# Changing a minibinder against a DNA-binding response regulator

The target is a DNA-binding response regulator from the FCB group.

Target sequence: MIMLTALGTTEDIVKGLDAGADDYLVKPFSFQELEARIKALLRRNKEVTSNLLTCDNLILDCNTRRAKRGNIDIDLTVKEYRLLEYFMTHQGVALSRITLLKDVWDKNFDTNTNIVDVYVNYLRVKIDRDFDKKLIHTVVGLGYIMNT

Starting binder: SNFFREFKKEVKEIIKDMKEAIKQMPMSRELRRLIKKLIKEVERILKDDKEDPAIRMRRILRILEKLLKLFEKANKEQQENQ

Modelled complex:
Amino acid sequence: MIMLTALGTTEDIVKGLDAGADDYLVKPFSFQELEARIKALLRRNKEVTSNLLTCDNLILDCNTRRAKRGNIDIDLTVKEYRLLEYFMTHQGVALSRITLLKDVWDKNFDTNTNIVDVYVNYLRVKIDRDFDKKLIHTVVGLGYIMNT
Amino acid sequence: SNFFREFKKEVKEIIKDMKEAIKQMPMSRELRRLIKKLIKEVERILKDDKEDPAIRMRRILRILEKLLKLFEKANKEQQENQ
């Protein structure tokens, strides 16, 4: 195997000059340059996507607290926003009514879990009813889950 | 928006660089095939104007993270074979 690497050497440069008509404007490939370009793009765009939560075509903007599904704007009350944000940060996790009551309503006592069901229904009406793909699902015996 | 348009332009330039890299970098047949498949998926997402730009951007960024790791693997394999 020839140990001619992509590192370029003084010999490579001199040969390019001697050729005169050689296209020595063509740079050798550099993995480090490709790596740097990809990393720079990832870094510059991380902040834009870190404030958006997504599930299928549902988008929640955590800065403005506004939601859309596809091209349809969805109006949320404060509690609906908090519940939706919680689902979207726990996608794929079955969430019990007790967990939802504790983490969204800040209640440590299981005295009125019906409010969870009421607000999940409010969300289903707003984000699922008019769409073929349903995102909020009931897990019998466990609670609720948001899936793509 | 101008932000997503500039993002797409940058991604297209990176795709050109990645395509040149797979022509020049020694790598296994299987690694080359996987990289080509992921590049095609990025190109498909760039063309799909039916999804919201934020969703498309997030998907592309995730694939680019995978591609970076695969190119790092290819570079490491090249160094080990020398």

All structures here are computed, and every effect on binding is a prediction that no experiment has checked.

## Ala21Val

The binder's Ala21, in helix 1, rests against target Phe29. Valine is predicted to leave binding about the same, so the starting binder remains the working design. Val21 also reaches target Leu34, but binder Gln24 and Met25 lose Phe29, perhaps cancelling the gain.

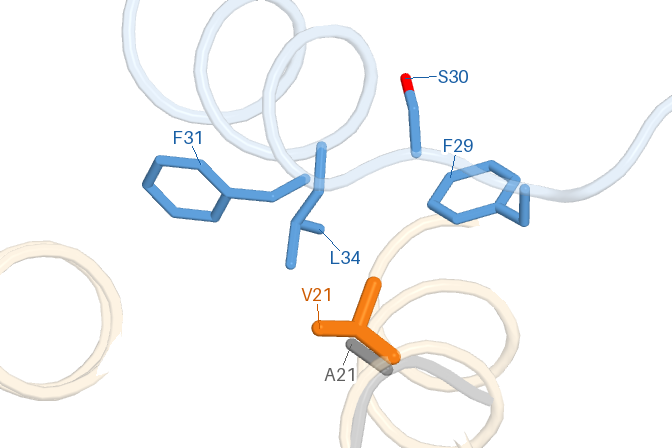
Ala21Val near target Phe29 and Leu34, with the old side chain gray, the new one orange and target residues blue. Dashes in these pictures mark polar contacts in a single prediction; the discussion ignores those that don't recur across predictions.

## Ala21Glu + Gln24Leu + Met57Phe + Phe71Gln

Ala21 and Gln24 touch target Phe29, with Gln24 hydrogen-bonding to its backbone. In helix 3, Met57 meets target Asn45, Val48 and Thr49, while Phe71 covers Phe31 and Leu34.

The mutant is predicted to impair binding and has no reliable placement. Polar side chains facing the target's phenylalanines may be costly, but no single change can be blamed.

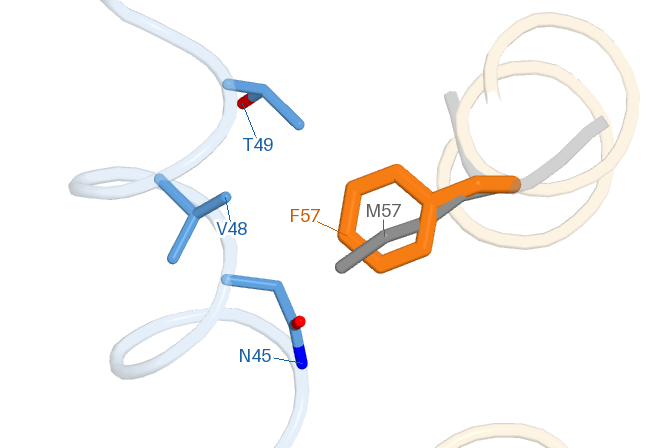
Met57Phe beside target Asn45, Val48 and Thr49.

## Met57Ile + Arg58Val

Met57 lies along the target helix around Asn45, and Arg58 hydrogen-bonds to the backbone of target Leu52. Predicted binding is greatly impaired. The complex is too uncertain for contacts to explain why.

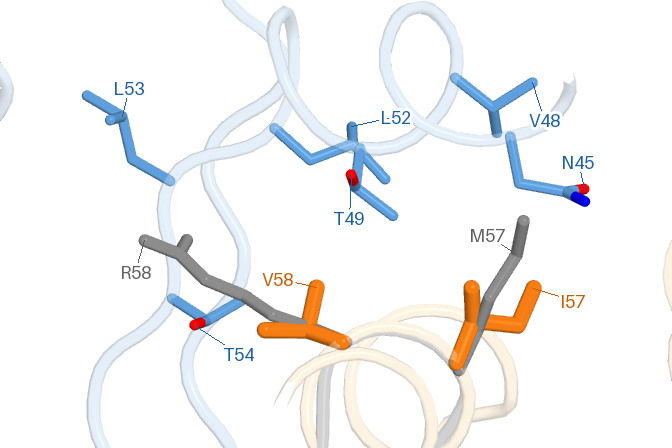
Met57Ile + Arg58Val overlaid on the earlier pose, near target Asn45, Thr49 and Leu52.

## Asp52Ile + Leu68Arg + Phe71Ile

Binder Asp52, in a loop, touches target Ile59 and forms a salt bridge with Lys68. Binder Leu68 lies against target Glu35, Ile38 and Lys39, and Phe71 against Phe31 and Leu34.

These changes are predicted to impair binding. The binder shifts, Ile52 loses its hold, and Ile71 misses target Leu34. Arg68 pairs with target Glu35 but sits near the positive Lys39, so the new salt bridge probably cannot cover the losses.

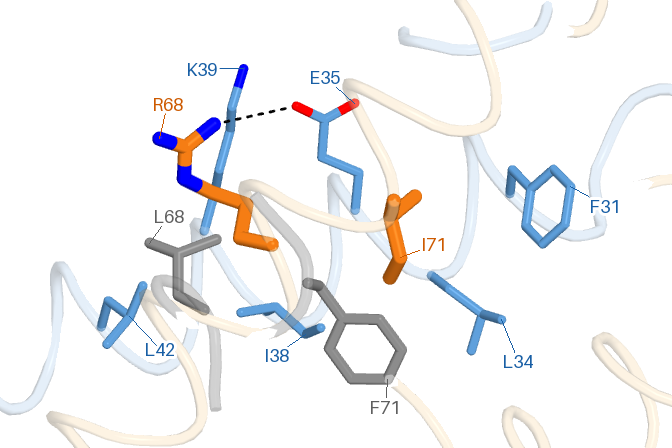
Leu68Arg + Phe71Ile facing target Phe31, Leu34, Glu35 and Lys39.

## Leu68Val + Phe71Glu

Binder Leu68 and Phe71 cover the target's hydrophobic Phe31, Leu34 and Ile38. Modeled binding is impaired, with no trustworthy pose. Shortening one side chain and charging the other plausibly leaves this patch poorly covered.

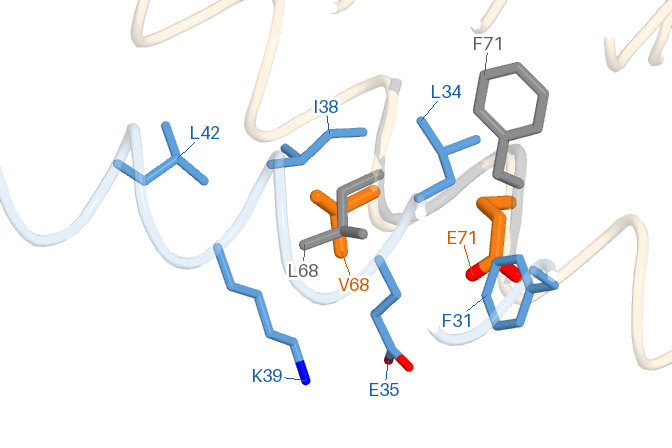
Leu68Val + Phe71Glu overlaid on the earlier pose, near target Phe31, Leu34 and Ile38.

## Met25His + Glu72Val + Gln82Met

Met25, in a loop, touches target Phe29. Glu72 meets target Phe31 near the like-charged Glu35, and the terminal Gln82 has no lasting contact.

The combination is predicted to impair binding. Val72 removes the charge conflict, but His25 moves to target Phe31, Gln24 also leaves Phe29, and Met82 stays unengaged. Uncovering Phe29 may contribute, though similar losses were tolerated with Ala21Val.

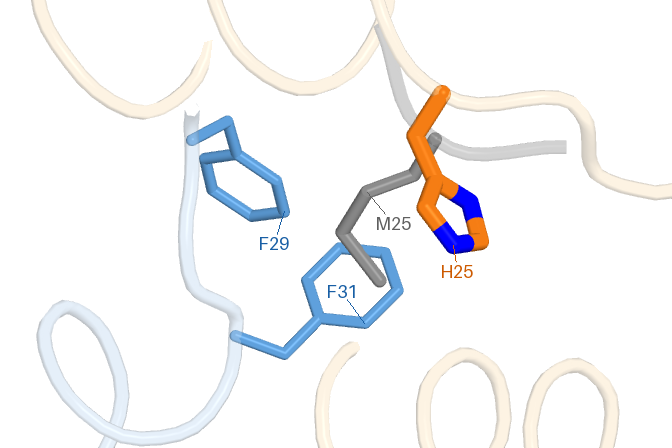
Met25His near target Phe29 and Phe31, with the old binder overlaid on the new pose.

## Ile14Leu

Ile14, in helix 1, nestles among target Arg37, Ile38 and Leu41. Leucine is predicted to impair binding, and the pose becomes uncertain. Since the two are equal in size and similarly hydrophobic, isoleucine's shape probably matters. The starting binder is still the working design.

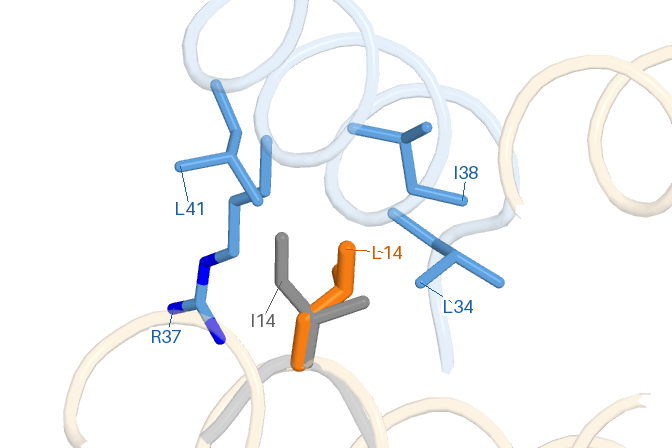
Ile14Leu overlaid on the earlier pose, near target Arg37, Ile38 and Leu41.

## Phe3Glu + Arg58Val + Leu61Thr + Glu72Arg

Phe3 touches target Val48, Arg58 bonds to the Leu52 backbone, and Leu61 spans Leu42, Asn45 and Thr49. Glu72 sits close to target Glu35.

This mutant is predicted to improve binding and becomes the working design. Arg72 turns repulsion from target Glu35 into a salt bridge, despite nearby Lys39. Val58 settles against target Thr49, Leu52 and Thr54, while Thr61 keeps Leu42 and Glu3 only grazes Val48. The charge reversal and new packing are plausible contributors, though neither is isolated.

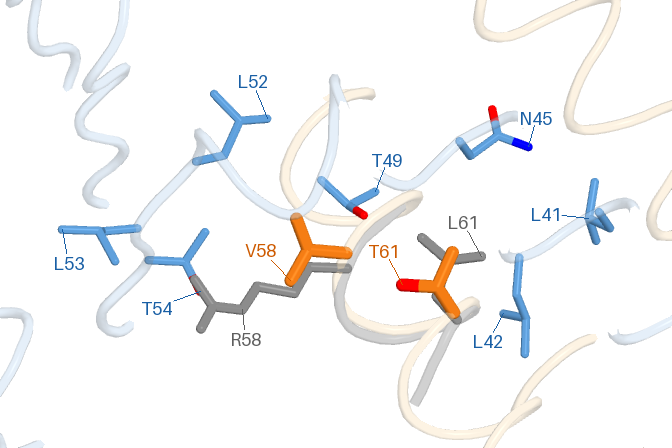
Arg58Val + Leu61Thr near target Leu42, Thr49, Leu52 and Thr54.

## Phe7Thr

Phe7, in helix 1, leans on target Leu41 and Asn45. Threonine improves predicted binding and is kept. Thr7 hardly reaches either residue, but binder Thr61 now hydrogen-bonds to target Asn45, and Ile55 gains target Thr54. Removing the ring may let helix 3 settle differently, even though Val58 and Phe71 give up some packing.

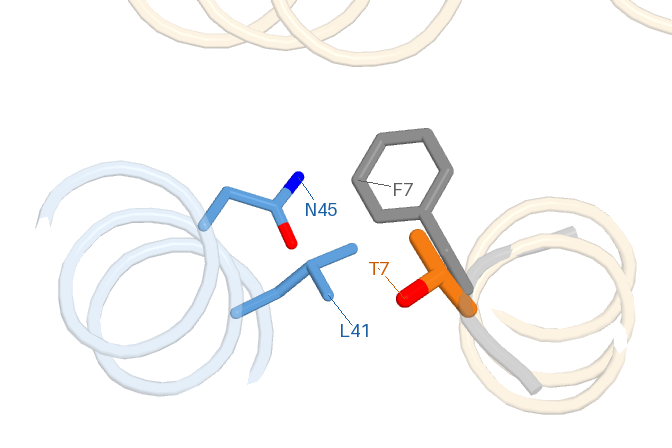
Phe7Thr beside target Leu41 and Asn45.

## Arg59Leu + Asn75His

Both sit in helix 3: Arg59 holds target Asp56 through a salt bridge and a backbone hydrogen bond, and Asn75 touches target Phe31. The pair is predicted to impair binding and is dropped. His75 keeps Phe31, whereas Leu59 makes no lasting contact, so losing the grip on Asp56 is the likelier cause.

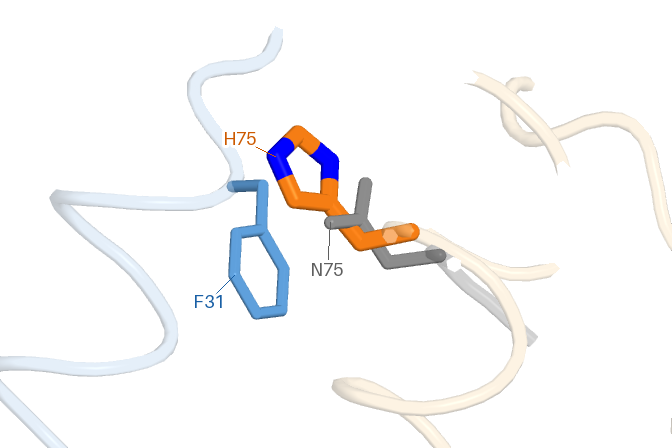
Asn75His beside target Phe31.

## Ile55Leu + Asn75His

Ile55, early in helix 3, contacts target Thr54, Asn57 and Ile59, while Asn75 meets Phe31. Here binding is predicted to improve, and both changes join the working design. The contact partners stay the same and do not explain the gain. Still, His75 appears acceptable, which strengthens the case against Arg59Leu.

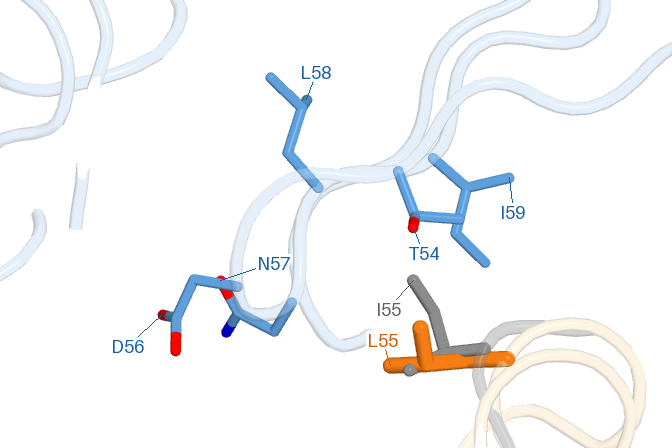
Ile55Leu near target Thr54, Asn57 and Ile59.

## Val11Thr + Ala21Gly

In helix 1, Val11 skims target Leu41 and Ala21 touches Phe29. Predicted binding is essentially unchanged, and neither change is kept. Thr11 remains peripheral, Gly21 nearly loses Phe29, and binder Thr7 gains a hydrogen bond to target Asn45. These small effects may balance.

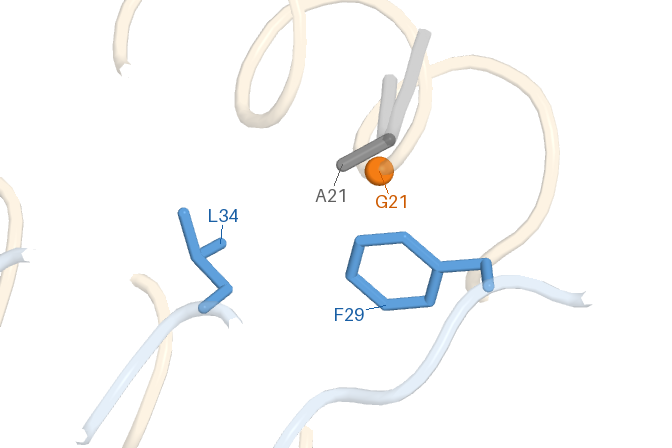
Ala21Gly near target Phe29 and Leu34.

## Ala21Trp + Met25Leu + Leu55Tyr

Ala21 and Met25 flank target Phe29, while Leu55 contacts Thr54, Asn57 and Ile59. The mutant is predicted to impair binding severely and is set aside.

Trp21 hydrogen-bonds to the backbone of target Lys27 and Pro28, Tyr55 bonds to Asp61, and Leu25 keeps Phe29. But the binder shifts: Ile14 loses target Leu41, Met18 loses Ile38, and Glu13 loses its salt bridge with Arg37. The large rings may win outlying contacts at the expense of central ones.

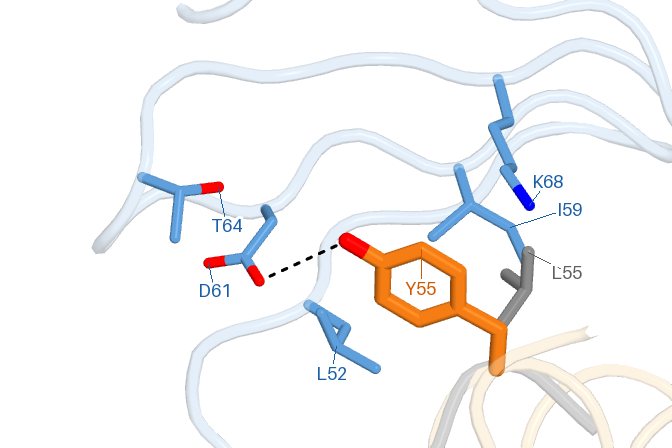
Leu55Tyr near target Ile59, Asp61 and Lys68, with the old binder overlaid on the new pose.

## Val11Thr + Ala54Leu + Met57Ile

Val11 and Ala54 only brush target Leu41 and Leu52, respectively. Met57 touches target Asn45, Val48 and Thr49. Together the changes are predicted to improve binding, giving a new working design.

Binder Leu54 now packs against target Leu52, a plausible hydrophobic gain. Ile57 keeps target Asn45 and Thr49, Thr11 stays peripheral, and Thr7 again bonds to Asn45. Ile57 and Val58, so damaging to predicted binding in the starting binder, now coexist, suggesting that their effect depends on the surrounding residues.

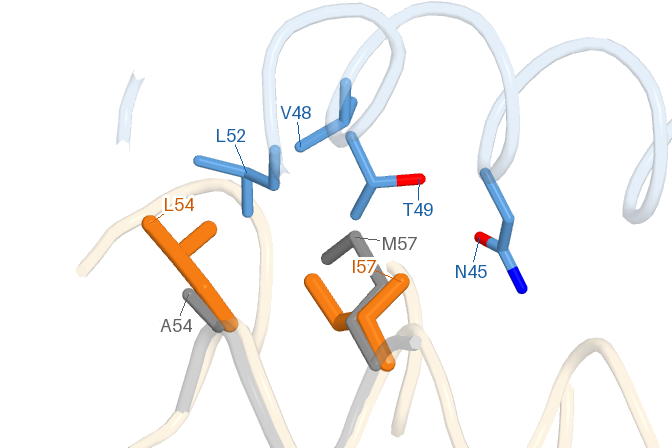
Ala54Leu + Met57Ile near target Asn45, Thr49 and Leu52.

## His75Ile

His75 rests on target Phe31. Isoleucine makes little difference to predicted binding, so histidine stays. Ile75 keeps the contact and binder Phe71 regains Phe31, suggesting that this ring accepts varied neighbors.

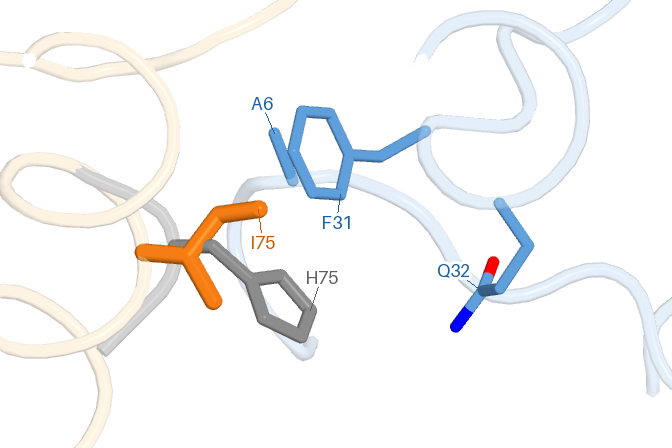
His75Ile near target Phe31 and Gln32.

## Glu3Ser

Glu3, at the start of helix 1, lies against target Val48 in the working design. With serine, modeled binding holds steady, and the change is not adopted. Ser3 scarcely reaches Val48, so this contact probably matters little.

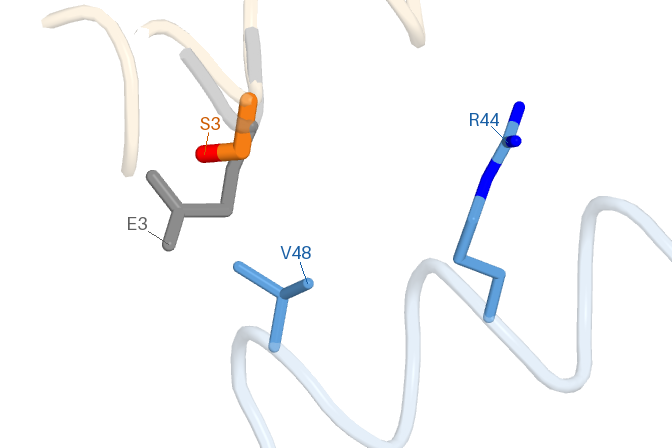
Glu3Ser near target Arg44 and Val48.

## Asp17Phe

Asp17, in helix 1, forms a salt bridge with target Arg37. Phenylalanine is predicted to leave binding much as it was, so aspartate remains. The ring lies against target Glu33 and Arg37, and that packing may offset the lost charge pair.

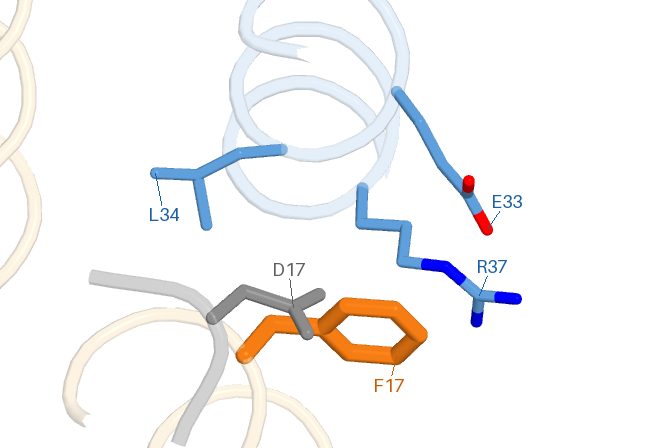
Asp17Phe near target Glu33, Leu34 and Arg37.

## What this target wants from a binder

The best design carries Phe3Glu + Phe7Thr + Val11Thr + Ala54Leu + Ile55Leu + Met57Ile + Arg58Val + Leu61Thr + Glu72Arg + Asn75His. It is predicted to bind far better than the starting binder, with a confidently modeled interface.

Final binder: SNEFRETKKETKEIIKDMKEAIKQMPMSRELRRLIKKLIKEVERILKDDKEDPLLRIVRITRILEKLLKLFRKAHKEQQENQ

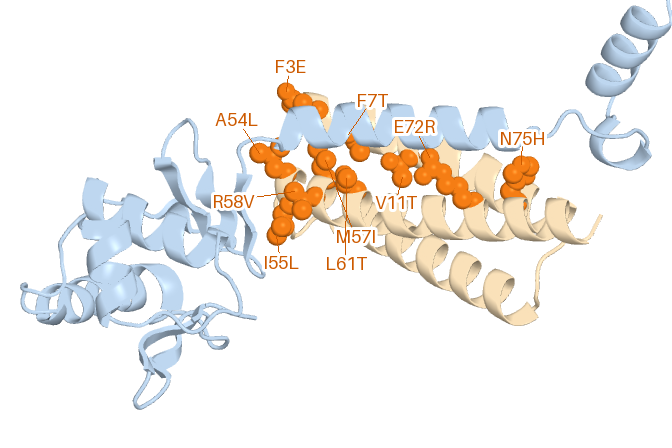
The final complex, with the target pale blue, the binder pale orange and changed side chains as orange spheres.

The predictions favor hydrophobic cover over the target's Leu34, Ile38, Leu41 and Leu42, supplied by binder Ile14, Met18, Leu64, Leu68 and Phe71. Early in helix 3, they favor aliphatic side chains at 54, 55, 57 and 58, facing target Thr49, Leu52, Thr54 and Ile59. Near target Asn45, small polar threonines at 7 and 61 provide hydrogen bonds.

The favored design also matches charges, pairing binder Asp52 with target Lys68, Glu65 with Lys46, Arg72 with Glu35, and Glu13 and Asp17 with Arg37, while Arg59 holds the Asp56 backbone. Binder positions 3, 17 and 75 tolerate some variety, as does 21 among small residues.

The predictions argue against leucine at binder position 14. Less certainly, because these changes came in groups, they discourage removing Arg59, replacing Leu68 and Phe71, or adding large rings at 21 and 55.